Q: The target is a bacterial DUF503 family protein: MVFSLGRIALYLREKPPSLKEKRRVVKSLKDRIRARFNVSISEVDNQDLRHRATLGIALVCSDRKQAQTISDRIVEFIREAKKVEIIEHDFIIENY

The starting binder is a nanobody: EVQLVESGGGLVQAGGSLRLSCVASGIISSKSIQAWYRQPPGNERDWVATIQGSRATYADSVKGRFTVSRDNAKNTLYLQMNSLEPEDTATYYCWDSKNRIWGQGTLVTVSS

Backbone model:
């Protein structure tokens, strides 16, 4: 069994005017990711910042190459979103 | 084990330029993402620029004025800051994603 655990730090372009609006943007992004990828995803840090969000992502596969490929596709999917920029990301891919 | 040390901060007049350096004392993975942040006096730490390989990205407030780069042979991350404004006054920090560590910071003061 192979797992991937990822942390993706985001910058929200055009700083939302409120935390409510920030949360709407983050929820939309999470929903689009879940619709395309079979992952668990949550905001795990910076919940109180209007211009920042950190996402935690978890997935399981039978193959390390597949886990890496899916993780890379998630990053590229986020890079295509116009309202956010990736500050940094880090994924751990391990056998269990 | 790995430490990051920023240098190159100081006092500069508005419109001036400054180059910050961040030297790593240990191994930085070629896959690591490195970034510059800044903390203005009395405010939160805010993202400035990120580099991963040849990909560089910038916060809107610094785009076109700042350039992030890396010299792998010297294990050093750079921030070239041009057309400095008083609003750029802050303590500047470097960050390494794989090691999850910050530098201690270097103060930049931009006078009008």
């Amino acid at each position: 069994m192979v797992f991937s655990l990822g942390r993706i730090a985001l910058y929200l372009r055009e700083k939302p005017p409120s935390l409510k609006e920030k949360r709407r943007v983050v929820k939309s992004l999470k929903d689009r990711i879940r619709a395309r990828f079979n992952v668990s995803i949550s905001e795990v840090d910076n919940q109180d910042l209007r211009h920042r969000a950190t996402l935690g992502i978890a997935l399981v596969c039978s193959d390390r190459k597949q886990a890496q490929t899916i993780s890379d596709r998630i990053v590229e999917f986020i890079r295509e979103a116009k309202k956010v920029e990736i500050i940094e990301h880090d994924f751990i891919i391990e056998n269990y | 084990e790995v430490q990051l040390v920023e240098s190159g901060g100081g006092l500069v007049q508005a419109g001036g330029s400054l180059r910050l350096s961040c030297v790593a004392s240990g191994i930085i993975s070629s896959k690591s993402i490195q970034a510059w942040y800044r903390q203005p006096p009395g405010n939160e730490r805010d993202w400035v620029a990120t580099i991963q390989g040849s990909r560089a990205t910038y916060a809107d407030s610094v785009k076109g004025r700042f350039t992030v780069s890396r010299d792998n042979a010297k294990n050093t991350l750079y921030l070239q800051m041009n057309s400095l404004e008083p609003e750029d006054t802050a303590t500047y920090y470097c960050w390494d994603s794989k090691n999850r560590i910050w530098g201690q910071g270097t103060l930049v003061t931009v006078s009008s």

A: All structures here are modelled, so every effect on binding is a prediction rather than a measurement.

Q: With each chain numbered sequentially, the first trial is I33F in the binder's CDR1, where isoleucine rests against target E88 and H89. What happens?

A: Predicted affinity increases greatly, and this becomes the template, the design that later changes build on. F33 meets the same strand residues, probably covering them better with its broad ring. Binder D60 gains a hydrogen bond to the target's E14 backbone, while binder Q52 loses its bond to target R79.

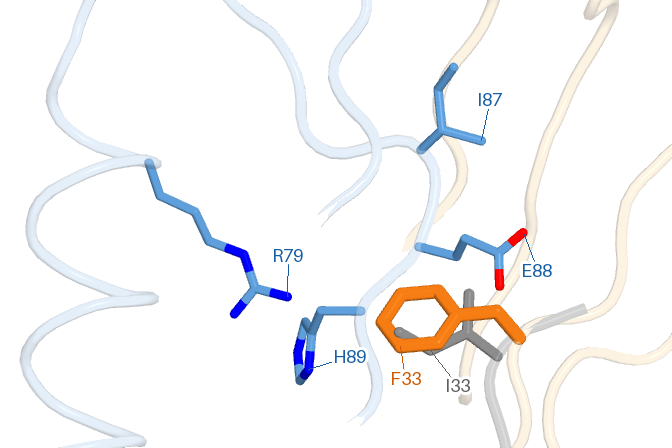
I33F with the old side chain in gray, the new in orange, and target R79, I87, E88 and H89 in blue. Dashes in these pictures mark polar contacts in a single prediction; the text counts only contacts that most of the models share.

Q: What about F33R, replacing the ring that lies on target E88 and H89?

A: Predicted affinity is far lower, so F33 stays. Arginine might seem a natural partner for glutamate, but the binder cannot be placed reliably, leaving no contacts to interpret.

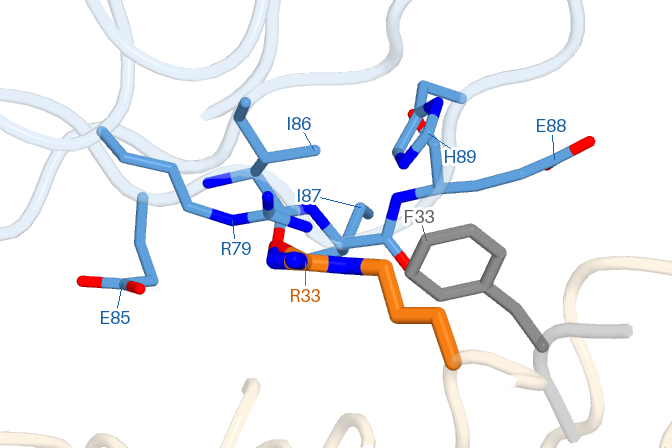
F33R beside target R79 and E85 through H89.

Q: In CDR3, binder R100 sits near target R7, another positive charge. How does R100P fare?

A: Predicted affinity decreases, and the template keeps R100. Proline makes no lasting contact with the target. Its constraint on the loop backbone may cost more than any relief from repulsion.

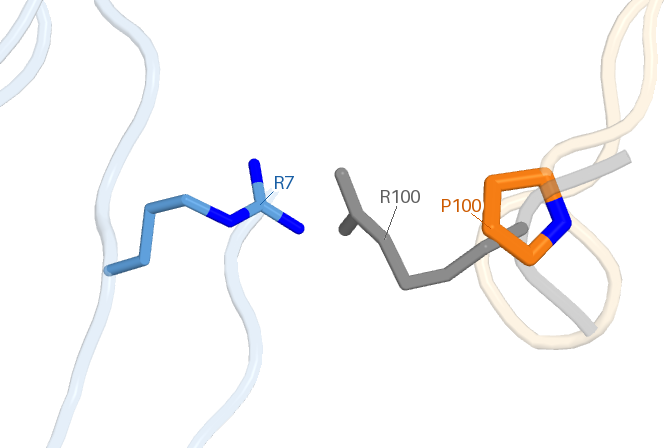
R100P beside target R7.

Q: Next is F33S/Y58Q. F33 contacts target E88 and H89, and the backbone of Y58, in CDR2, hydrogen-bonds to target R13.

A: Predicted affinity decreases sharply, and neither change is kept. Serine reaches only E88, and Q58 has no stable contact. Binder Q52 now touches target H89, but binder A59 and D60 lose contacts at target Y11 and E14. Both patches may suffer, though the two changes cannot be separated.

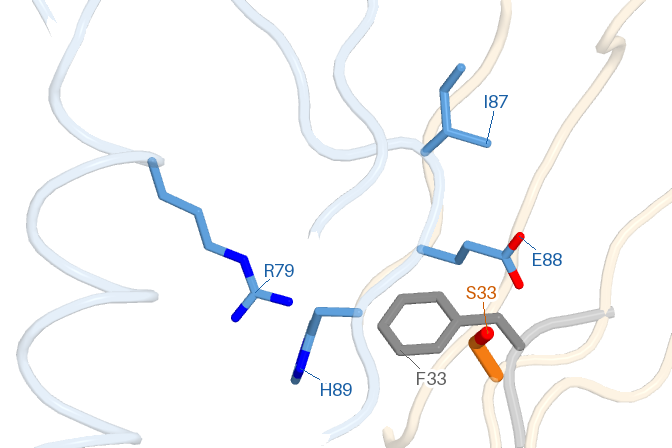
F33S with target R79, I87, E88 and H89.

Q: Binder T57, in CDR2, leans on target E85. What does T57G do?

A: Predicted affinity is higher, and G57 enters the template. Glycine only grazes E85, so added contact is not the explanation. Removing the side chain may ease crowding or let the backbone settle beside the target strand.

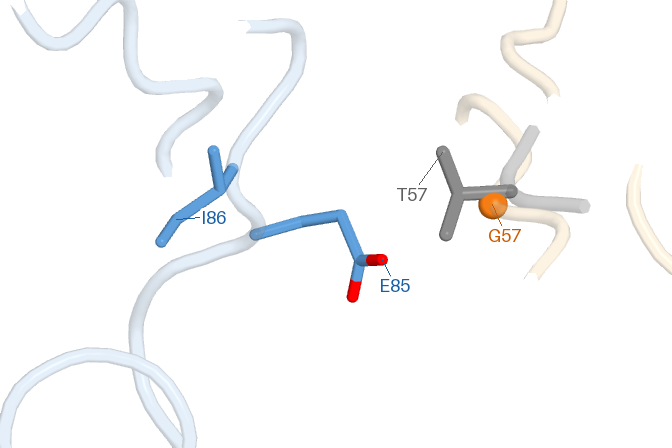
T57G beside target E85 and I86.

Q: And K31S/A59M? K31, in CDR1, has no persistent target contact, while A59, in CDR2, touches target Y11.

A: Predicted affinity increases, and both changes carry forward. S31 also lacks a steady partner, and M59 lies against Y11. A longer nonpolar side chain could fit that aromatic ring better, but neither change is tested alone.

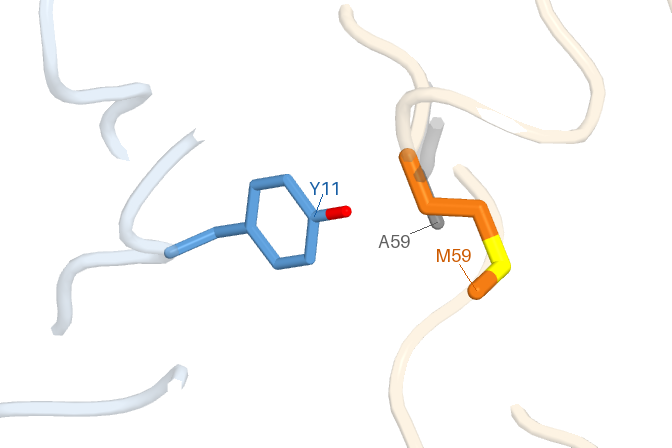
A59M beside target Y11.

Q: On this template, what follows from F33K at the contact with target E88 and H89?

A: A large decrease in predicted affinity, so the template stands. No dependable binding arrangement emerges. As with arginine, a flexible, charged side chain may be costly to bury here, even near a glutamate.

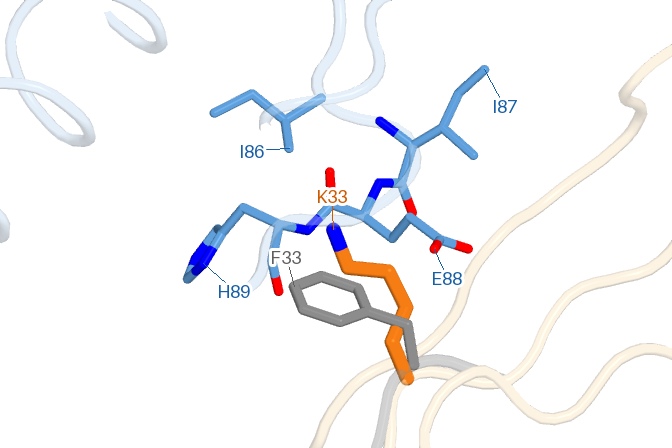
F33K superimposed on the earlier design's pose, with target I86 through H89.

Q: F33N offers target E88 and H89 a neutral amide instead of the ring. What is the result?

A: Predicted affinity is much lower, and F33 remains. Asparagine touches E88 and hydrogen-bonds to the H89 backbone. Binder Q52 bonds to target R79 and binder S97 meets E88, while binder D46 loses its hydrogen bond to target H51. The new polar contacts apparently cannot replace the ring's packing.

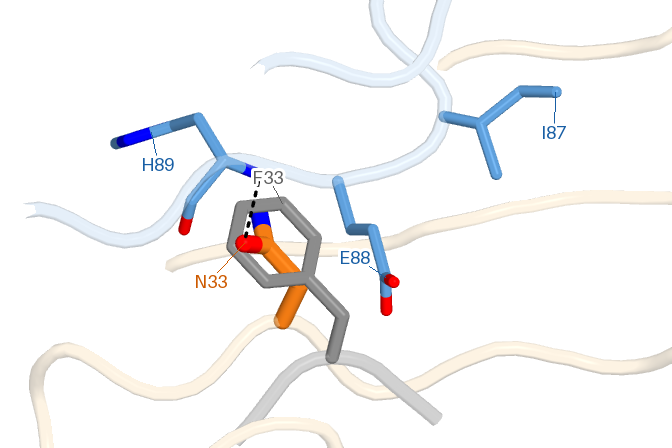
F33N with target I87, E88 and H89.

Q: How about F33L/R55N? F33 covers target E88 and H89, and R55, in CDR2, lies against target R79 despite their like charges.

A: Predicted affinity decreases, so the pair is dropped. Both new residues keep those partners, and binder Q52 gains hydrogen bonds to R79 and H89. However, binder D46 loses target H51, binder K98 loses its salt bridge to target D90, and binder R100 moves away from target R7. Leucine may only partly mimic the ring, but either change could be responsible.

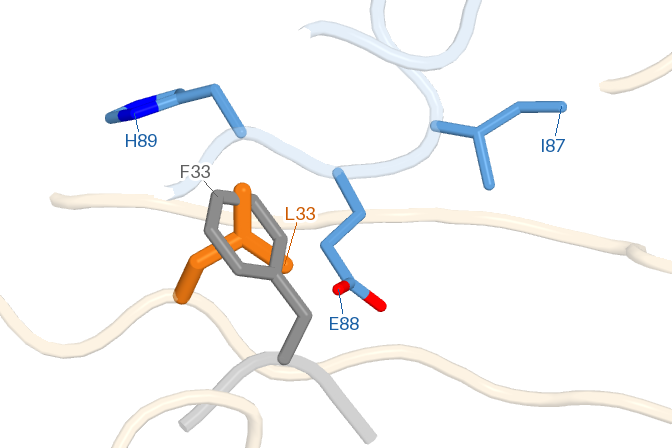
F33L with target I87, E88 and H89.

Q: Binder G57 hardly reaches target E85. What happens with G57F?

A: Predicted affinity decreases steeply, and glycine stays. The new ring presses on E85, binder F33 reaches target I87, and binder R100 forms a salt bridge with target D90. Meanwhile, binder D60 loses its bond to the target's E14 backbone. Bulk here may shift the binder unfavorably, which fits glycine also outperforming threonine.

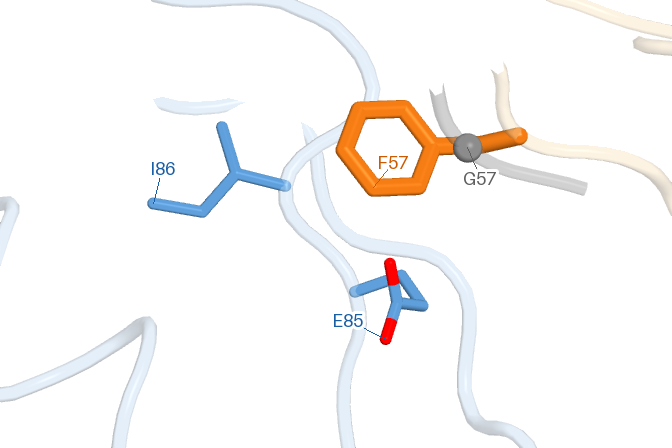
G57F beside target E85 and I86.

Q: Next comes T50I/M59Y in CDR2. T50 sits against target I87 and hydrogen-bonds to its backbone, while M59 contacts target Y11.

A: Predicted affinity is far lower, and the template is unchanged. The binder's placement is too uncertain to assign contacts. Isoleucine lacks threonine's hydroxyl and tyrosine might crowd Y11, so either or both could matter.

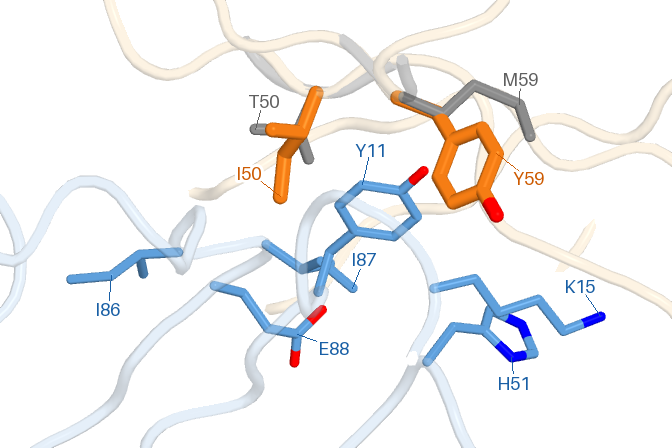
T50I/M59Y superimposed on the earlier design's pose, with target residues including Y11, H51 and I87.

Q: What does R55Q do to the pairing of like charges with target R79?

A: Predicted affinity decreases, so R55 is retained. Glutamine removes the repulsion and hydrogen-bonds to R79, which looks favorable. The contacts do not explain this result.

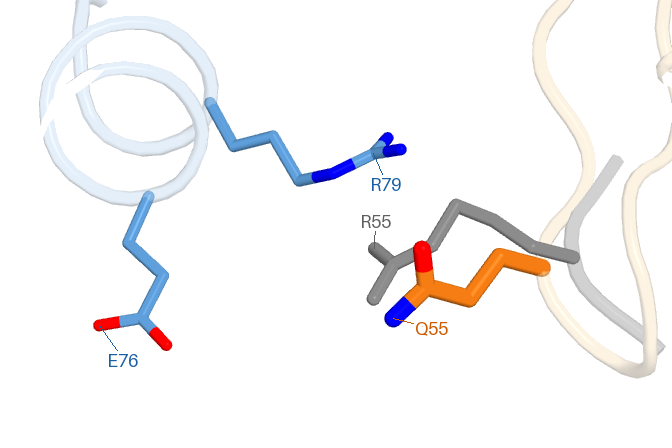
R55Q beside target E76 and R79.

Q: F33I restores the starting residue where the ring meets target E88 and H89. How does it compare now?

A: Predicted affinity is much lower than the template's, and the reversal is discarded. No reliable pose is found. The changes adopted since the first trial apparently do not make the ring dispensable.

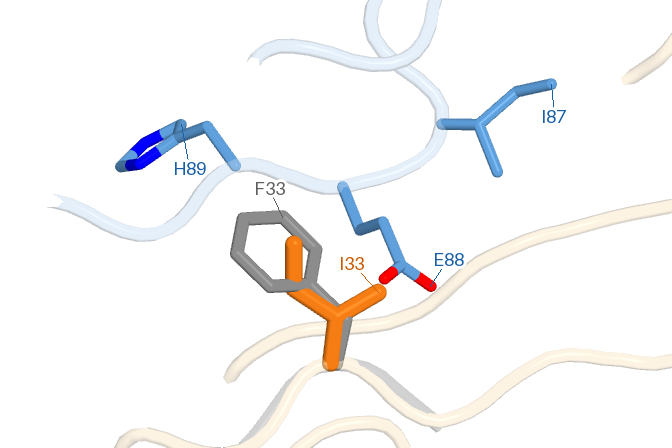
F33I superimposed on the earlier design's pose, with target I87, E88 and H89.

Q: And R55Q/S97T? R55 rests on target R79, and S97, in CDR3, just brushes target E88.

A: There is a large decrease in predicted affinity, and neither is adopted. Q55 scarcely meets R79, T97 sits against E88 and hydrogen-bonds to it, and binder F33 reaches target I87. Since R55Q alone costs less, S97T seems to add harm in this pairing, perhaps through crowding by its extra methyl group.

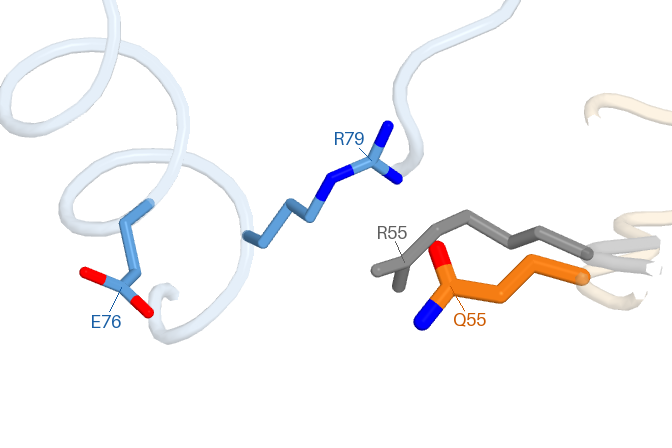
R55Q with target E76 and R79.

Q: What about F33I/T50V? F33 contacts target E88 and H89, and T50 holds target I87 through packing and a hydrogen bond to its backbone.

A: Predicted affinity decreases greatly, so both template residues stay. The modelled complex is too uncertain to read. Valine lacks the bonding hydroxyl, but F33I alone already causes a large decrease, leaving the effect of T50V unknown.

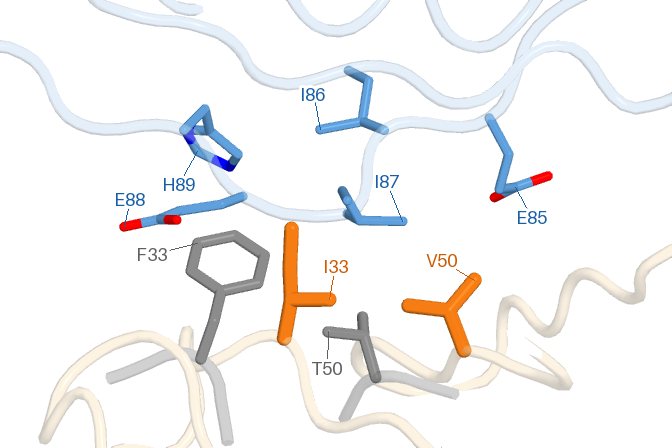
F33I/T50V with target E85 through H89.

Q: How does F33Q fare, putting a longer amide in the ring's place against target E88 and H89?

A: Predicted affinity is lower, and the template keeps F33. Glutamine touches both residues and hydrogen-bonds to the H89 backbone. Binder Q52 gains bonds to target R79 and H89, and binder R100 a salt bridge to E88, while binder D46 and K98 lose their links to target H51 and D90. Greater reach may explain why glutamine costs less than asparagine.

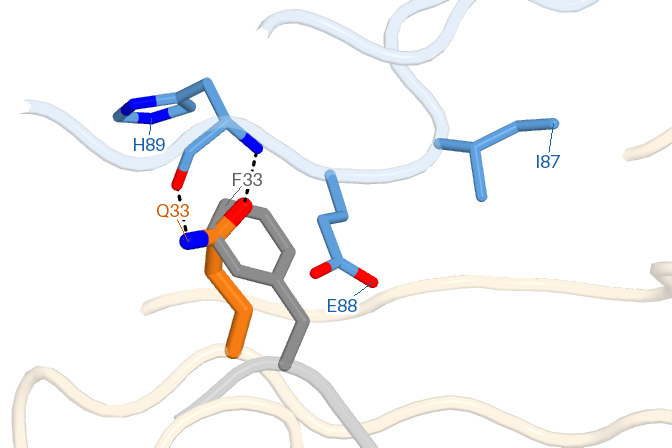
F33Q with target I87, E88 and H89.

Q: Which design is best overall?

A: The template carrying K31S/I33F/T57G/A59M, whose modelled interface is confident and whose predicted affinity is far higher than the start's: EVQLVESGGGLVQAGGSLRLSCVASGIISSSSFQAWYRQPPGNERDWVATIQGSRAGYMDSVKGRFTVSRDNAKNTLYLQMNSLEPEDTATYYCWDSKNRIWGQGTLVTVSS

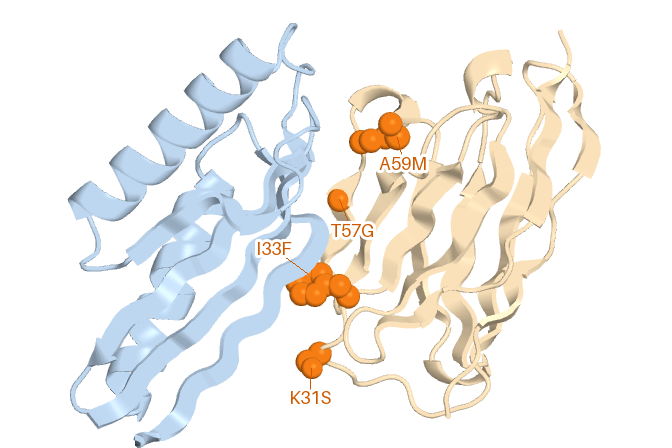
The final complex, with the target pale blue, the binder pale orange, and side chains that differ from the start as orange spheres.

Q: What does this target want from a binder?

A: Most clearly, the predictions favor phenylalanine at binder position 33, against target E88 and H89. They also favor glycine at 57, beside target E85. Methionine at 59, on target Y11, is supported only together with binder S31.

The favored design keeps binder T50 bonded to the target's I87 backbone. In the binder's framework, W47 lies across target Y11, E85 and I87, D60 engages target Y11, R13 and E14, and D46 bonds to target H51. In CDR3, W95 bonds to target E88 and K98 pairs with target D90. None of these is tested alone.

The predictions argue against positive, small polar or beta-branched residues at binder position 33, bulk at 57, and proline at 100. They prefer arginine to glutamine at 55, so removing a like charge or adding a hydrogen bond does not by itself ensure higher predicted affinity.